# Mutating a nanobody against YaaA

The target was YaaA, an S4 domain-containing protein from Bacillota.

Target sequence: MNEVKISTEFIKLDSFLKWCGAASLGSEAKIYILDEMVKVNGEICTQRGKKIRQGDVVEFNGEKYKVI

Starting nanobody: QVQLVESGGGLVQAGGSLRLSCAASGSTFSGNPTGWYRQAPGKQRELVATIFSRGRLDYADSVKGRFTISRDNAKNTVYLQMNSLKPEDTAVYYCRHWVRRGGRTESYWGQGTQVTVSS

Folding the sequences together gives this model.
């Protein structure tokens, strides 16, 4: 479980993947999200603008990222 | 072992066209996303065209309307048709293929093909 701190109230899912290092660029995050490679709180999420907040768990490529 | 081989690059005058090919072995393009990237000297590699696993297409604004990505599943090949080429399209073009293996997503790059657009 990787813990990732955010300093804002929320961060959009595509921005979060870039912030935590799962995606190198925002355009790659788009691919991962729209191709159903990303889960939020255990469920596949295809919404690039999904608001991610402290307490959420994002999963990509076998890694889980807990937002703190 | 997945291998990707790009071809079709070259020197072309502005306004011209080129068709790039990316042939794969060790994996199939069908059912997996593929992207074309380009990198000009001194610049970051940028994604210019995507074909998603289910066939949806997406393009960078700078190439929209001029470039077309397509896939031929029988030949296991992805293409980039580049029309109305501009000097600013000069770059090394790379294909990148994503594949799921054992619950993880892996990606592979080709070696690249040079496209040079003269004014």
């Amino acid at each position: 479980m990787n813990e990732v701190k955010i300093s804002t109230e929320f961060i959009k899912l595509d921005s979060f993947l870039k912030w935590c290092g799962a995606a190198s660029l925002g355009s790659e995050a788009k691919i991962y999200i729209l191709d159903e490679m990303v889960k939020v709180n255990g469920e596949i999420c295809t919404q690039r603008g999904k608001k991610i907040r402290q307490g959420d768990v994002v999963e990509f490529n076998g890694e889980k990222y807990k937002v703190i | 072992q997945v291998q990707l081989v790009e071809s079709g690059g070259g020197l072309v005058q502005a306004g011209g066209s080129l068709r790039l090919s990316c042939a794969a072995s060790g994996s199939t393009f069908s059912g997996n996303p593929t992207g074309w990237y380009r990198q000009a000297p001194g610049k970051q590699r940028e994604l210019v065209a995507t074909i998603f696993s289910r066939g949806r297409l997406d393009y960078a604004d700078s190439v929209k309307g001029r470039f077309t990505i397509s896939r031929d599943n029988a030949k296991n090949t992805v293409y980039l048709q580049m029309n109305s080429l501009k000097p600013e399209d000069t770059a090394v073009y790379y294909c990148r293929h994503w594949v799921r293996r054992g619950g993880r997503t892996e990606s592979y790059w080709g070696q690249g093909t040079q496209v040079t657009v003269s004014s």

The site on YaaA comprised helical residues S27, E28, K30, I31, Y32, L34 and D35, loop residues L25, E36, M37, N61 and G62, and strand residue E63. Numbering runs sequentially along each chain, without an antibody scheme.

All structures and outcomes came from computational prediction, and none was measured. Each step mutated the best design so far, called the parent, which changed only when a variant came out ahead.

## Step 1: Position 100

R to D at position 100, in CDR3, was predicted to be harmful. The arginine had hydrogen-bonded to the backbone of target E36 and rested against M37, whereas aspartate made no lasting contact. It was probably too short, and its charge ill suited to this acidic patch.

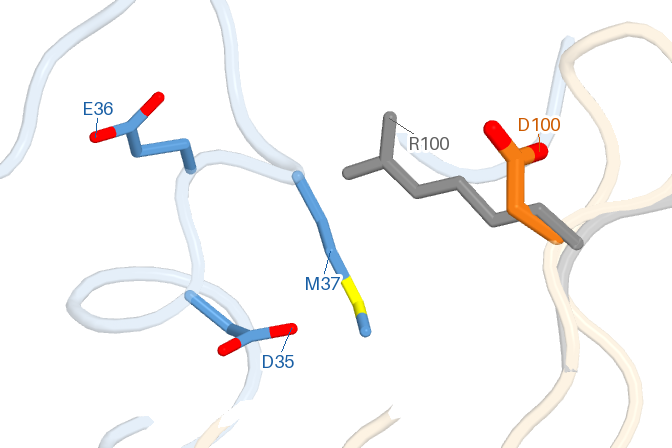
R to D at position 100 near target D35, E36 and M37, with the old side chain gray, the new one orange and target residues blue. Throughout, dashed lines are the polar contacts of just the one model drawn; the text goes by what most predictions agree on, which may be fewer bonds.

## Step 2: Positions 28 and 105

T to S at both position 28 (CDR1) and position 105 (CDR3) left the prediction about level. Neither residue at binder position 28 engaged the target steadily. S105 kept the backbone hydrogen bond to target N61 but, lacking threonine's methyl group, lost contact with M37 at no evident cost.

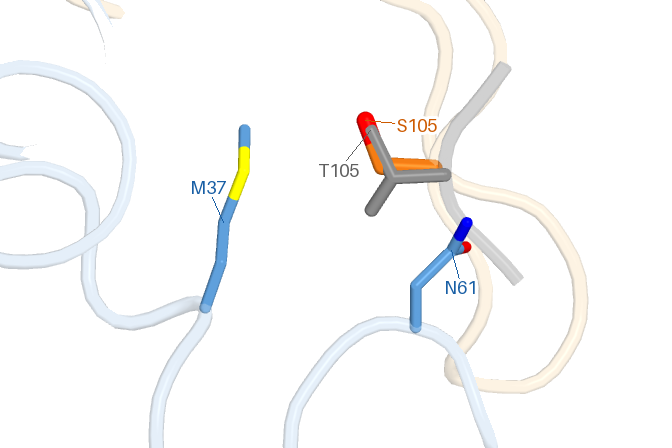
T to S at position 105, beside target M37 and N61.

## Step 3: Position 53

S to N at position 53, in CDR2, came out behind in the prediction. Serine had hydrogen-bonded to target D35 through both backbone and side chain. Asparagine kept the backbone bond but otherwise only leaned on D35, suggesting that the small hydroxyl fitted the carboxylate better.

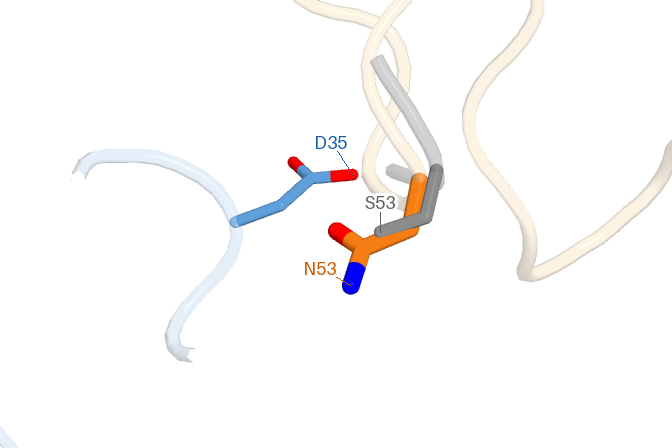
S to N at position 53, beside target D35.

## Step 4: Positions 53 and 105

S to D at position 53 with T to R at position 105 was expected to reduce affinity sharply. No reliable binding pose emerged. Aspartate may have repelled target D35, and arginine may have crowded the space by target M37 and N61, but their effects could not be separated.

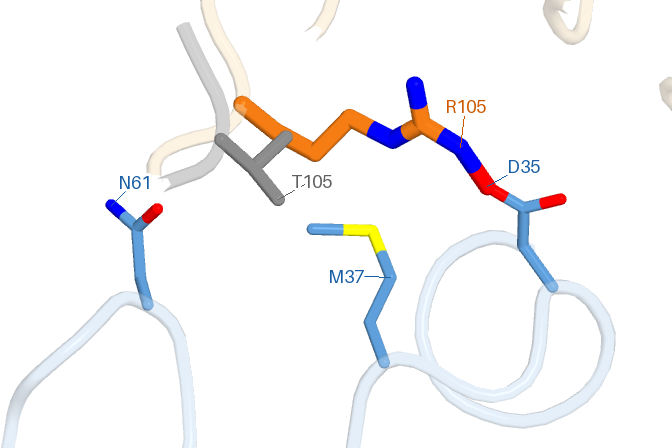
T to R at position 105, with target D35, M37 and N61.

## Step 5: Position 56

R to T at position 56, in CDR2, was predicted to be harmless but no improvement. Arginine had only grazed target L34, so there was apparently little to lose when threonine made no steady contact. Elsewhere, binder R96 gained packing against target E28.

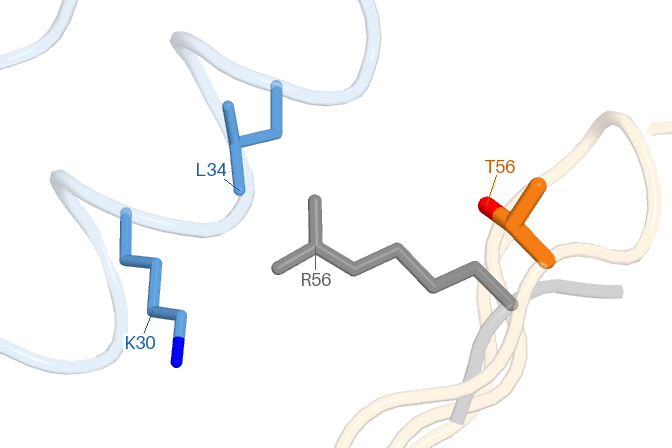
R to T at position 56, near target K30 and L34.

## Step 6: Positions 33 and 53

P to F at position 33 (CDR1) with S to H at position 53 came out far behind, and the complex could not be modelled with confidence. Proline had nestled against target I31, D35 and M37, while serine bonded to D35. Two larger rings may have overfilled this area.

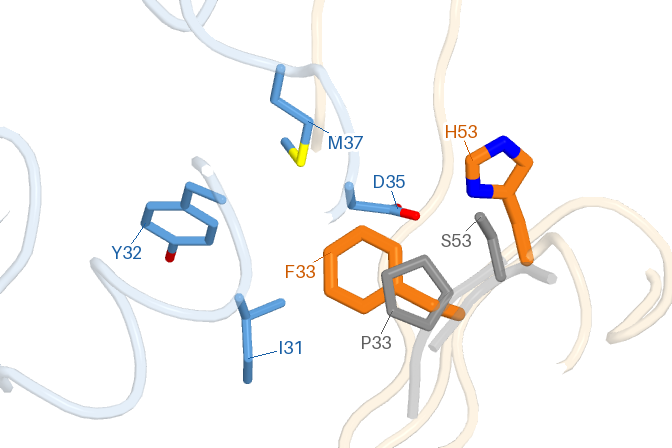
P to F at position 33 and S to H at position 53, with target I31, Y32, D35 and M37.

## Step 7: Position 105

T to V at position 105 was expected to enhance affinity, and the variant became the parent. Valine retained the contact with target M37 and the backbone bond to N61, and also reached target F60. Exchanging a hydroxyl for a methyl probably suited the nonpolar methionine and phenylalanine.

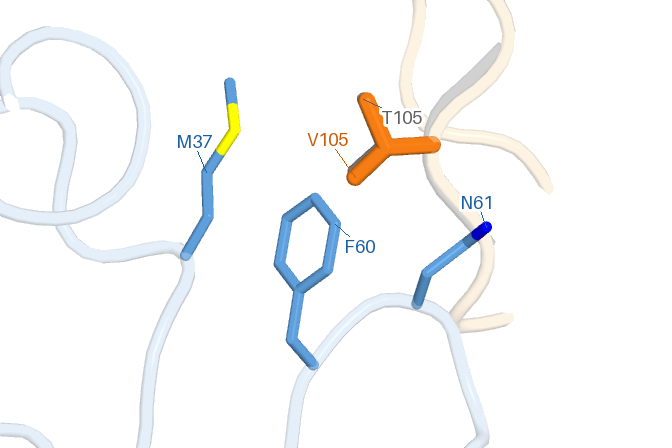
T to V at position 105, with target M37, F60 and N61.

## Step 8: Positions 52 and 58

With F to Q at position 52 and D to N at position 58, both in CDR2, the nanobody was predicted to bind more weakly. Glutamine traded the ring's packing on target I31, L34 and D35 for a hydrogen bond to D35. Neutral asparagine merely brushed target K30, where aspartate had formed a salt bridge. Either loss could have been responsible.

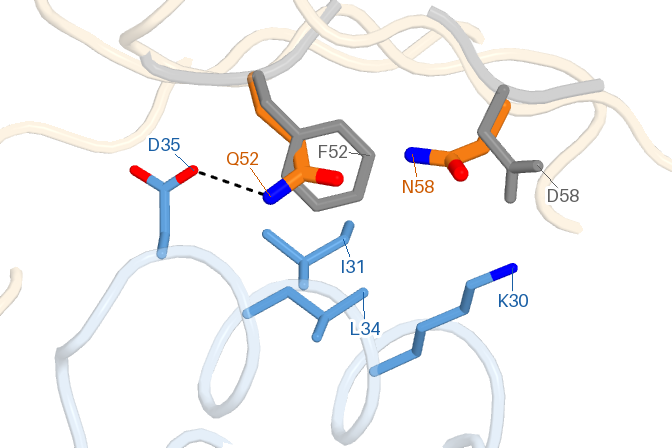
F to Q at position 52 and D to N at position 58, with target K30, I31, L34 and D35.

## Step 9: Positions 58 and 96

D to W at position 58 plus R to W at position 96 (CDR3) was predicted to be very harmful, leaving no dependable pose. The old residues had formed salt bridges with target K30 and E28, respectively. Bulky, uncharged rings presumably could not stand in for those pairings.

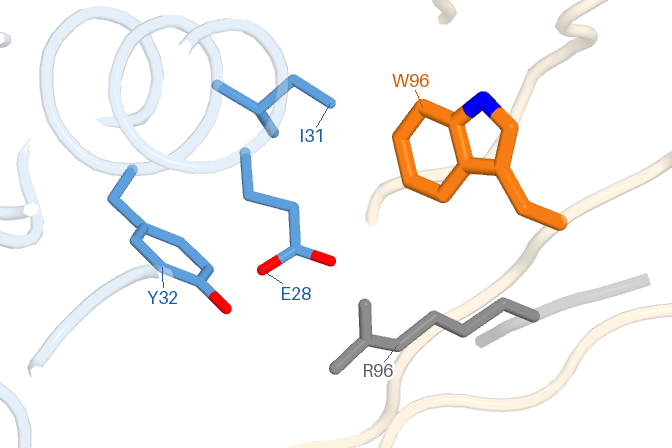
R to W at position 96, with target E28, I31 and Y32.

## Step 10: Positions 52 and 53

F to L at position 52 with S to Y at position 53 fell far behind the parent. Leucine still touched target I31, L34 and D35. Tyrosine kept the backbone bond to target D35, replaced the side-chain bond with packing, and hydrogen-bonded to E36. Losing serine's bond may have contributed, but the contacts did not explain so large a drop.

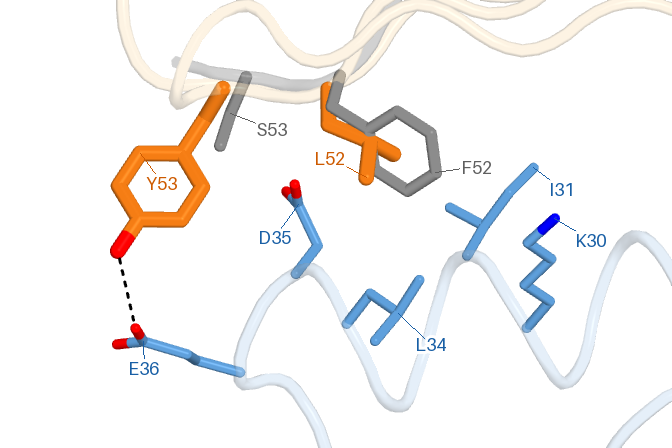
F to L at position 52 and S to Y at position 53, with target K30, I31, L34, D35 and E36.

## Step 11: Positions 33 and 98

P to Y at position 33 with W to Y at position 98 (CDR3) was expected to weaken binding greatly. Y33 touched target I31 and D35 but no longer M37. Y98 lay against target Y32 and M37, giving up tryptophan's packing on I31 and hydrogen bond to Y32. Binder T50 also left I31, so poorer burial of that hydrophobic target residue was a plausible cause.

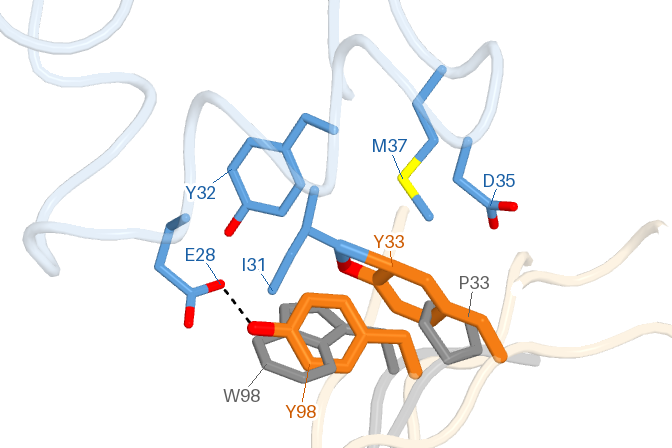
P to Y at position 33 and W to Y at position 98, with target E28, I31, Y32, D35 and M37.

## Step 12: Positions 33 and 105

P to L at position 33 with V to L at position 105 came out ahead, and both were carried forward. Each leucine kept its predecessor's contacts and reached target Y32, and L105 also packed against N61. Binder T50 lost target I31, while binder R100 lost M37 and a bond to the D35 backbone. The added packing apparently outweighed these losses, though neither mutation could be credited alone.

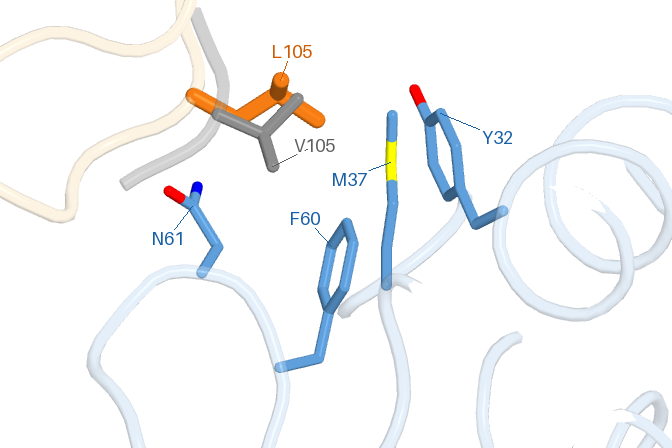
V to L at position 105, with target Y32, M37, F60 and N61.

## Step 13: Position 33

L to D at position 33 was expected to reduce affinity. Of leucine's packing on target I31, Y32, D35 and M37, aspartate retained only I31, and it put a negative charge near D35. Binder S53 also lost its backbone bond to D35. Repulsion and lost packing likely outweighed new contacts from binder Y37 to target E28 and binder T50 to I31.

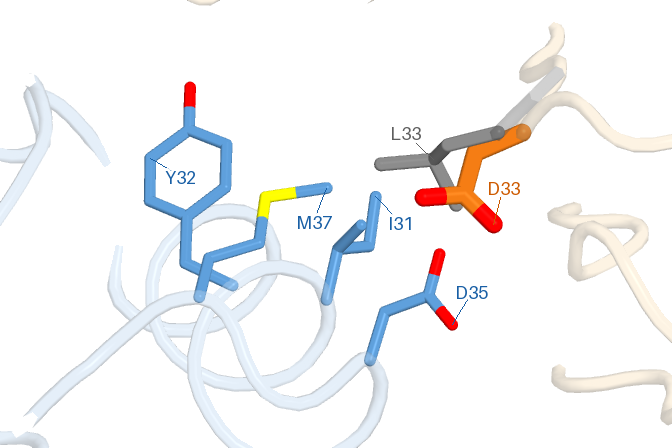
L to D at position 33, with target I31, Y32, D35 and M37.

## Step 14: Position 33

L to F at position 33 gave a design predicted to bind far more weakly, with no trustworthy pose. The rigid ring probably did not fit where leucine had sat against the target helix. This agreed with the setbacks in steps 6 and 11, which also put aromatics here.

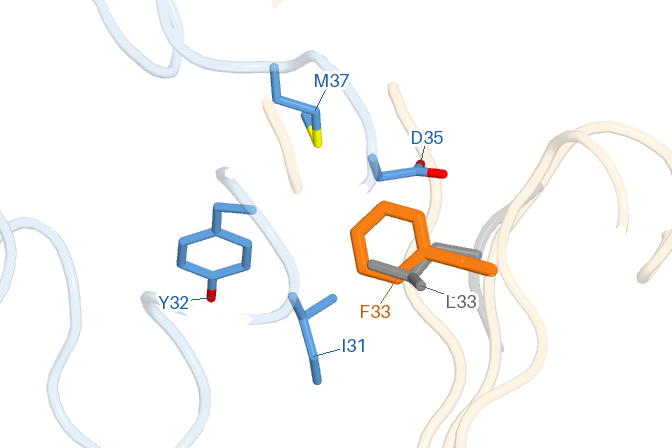
L to F at position 33, with target I31, Y32, D35 and M37.

## Step 15: Position 96

R to Q at position 96 was predicted to be very harmful. The salt bridge to target E28 dwindled to a glancing contact. Binder L33 also lost target Y32 and D35, and framework L47 lost I31, suggesting that the charge pair helped seat the wider interface.

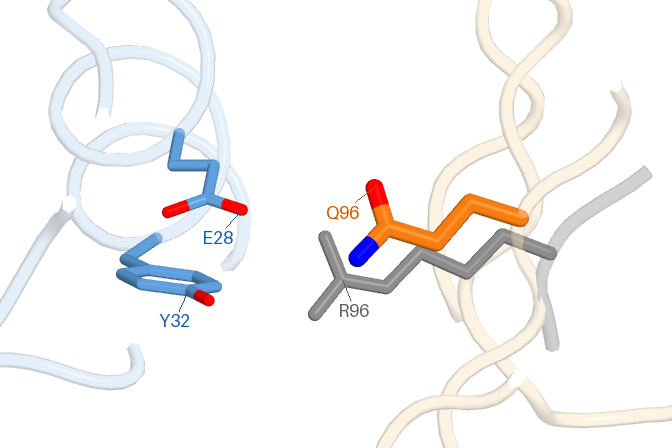
R to Q at position 96, with target E28 and Y32.

## Step 16: Positions 56 and 105

R to G at position 56 with L to V at position 105 was predicted to be helpful, and both were kept. Glycine shed arginine's faint contact with target L34. Valine held target M37 and the backbone bond to N61 but gave up packing on Y32, F60 and N61, and binder L33 lost M37.

In exchange, framework Y37 packed against and hydrogen-bonded to target E28, and binder T50 regained I31. The nanobody may have settled differently on the helix, through either mutation or both.

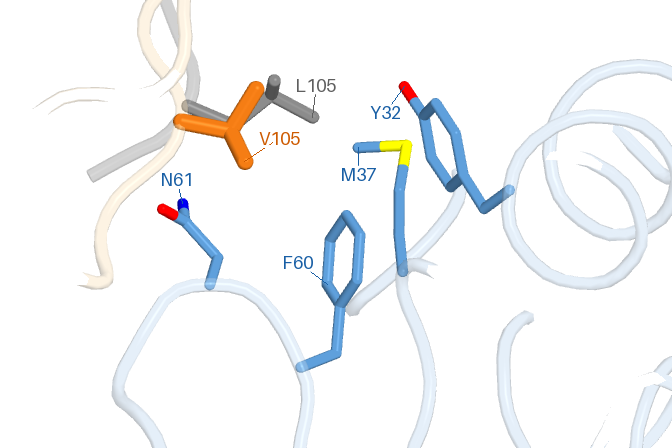
L to V at position 105, with target Y32, M37, F60 and N61.

## The resulting design

The step 16 variant was the best overall, far ahead of the start in the prediction and with a confidently modelled interface. It carried P to L at position 33, R to G at position 56 and T to V at position 105.

Final sequence: QVQLVESGGGLVQAGGSLRLSCAASGSTFSGNLTGWYRQAPGKQRELVATIFSRGGLDYADSVKGRFTISRDNAKNTVYLQMNSLKPEDTAVYYCRHWVRRGGRVESYWGQGTQVTVSS

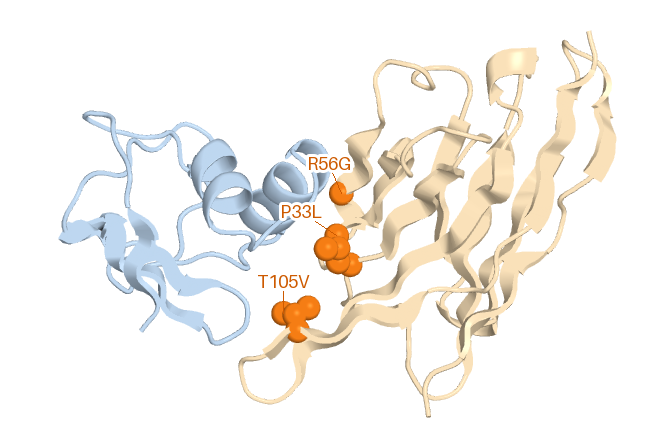
The final complex, with the target pale blue, the binder pale orange and side chains that differ from the start as orange spheres.

## What YaaA wants from a binder

The predictions favored hydrophobic cover for target I31, supplied by binder L33, L47, T50, F52 and W98, with matched polar partners around it. Single mutations supported a positive arginine at position 96 for target E28 and a small hydrogen-bonding serine at position 53 for target D35. The case for aromatic F52 and W98, and for acidic D58 opposite target K30, rested on paired mutations.

Modest aliphatic side chains were favored at two binder positions: leucine at 33, and valine at 105 beside target M37, where leucine was also accommodated. Position 56 needed no side-chain contact.

The predictions argued against aromatic or acidic residues at position 33, larger residues at 53, loss of the charge at 96, and aspartate at 100 near the target's acidic D35 and E36.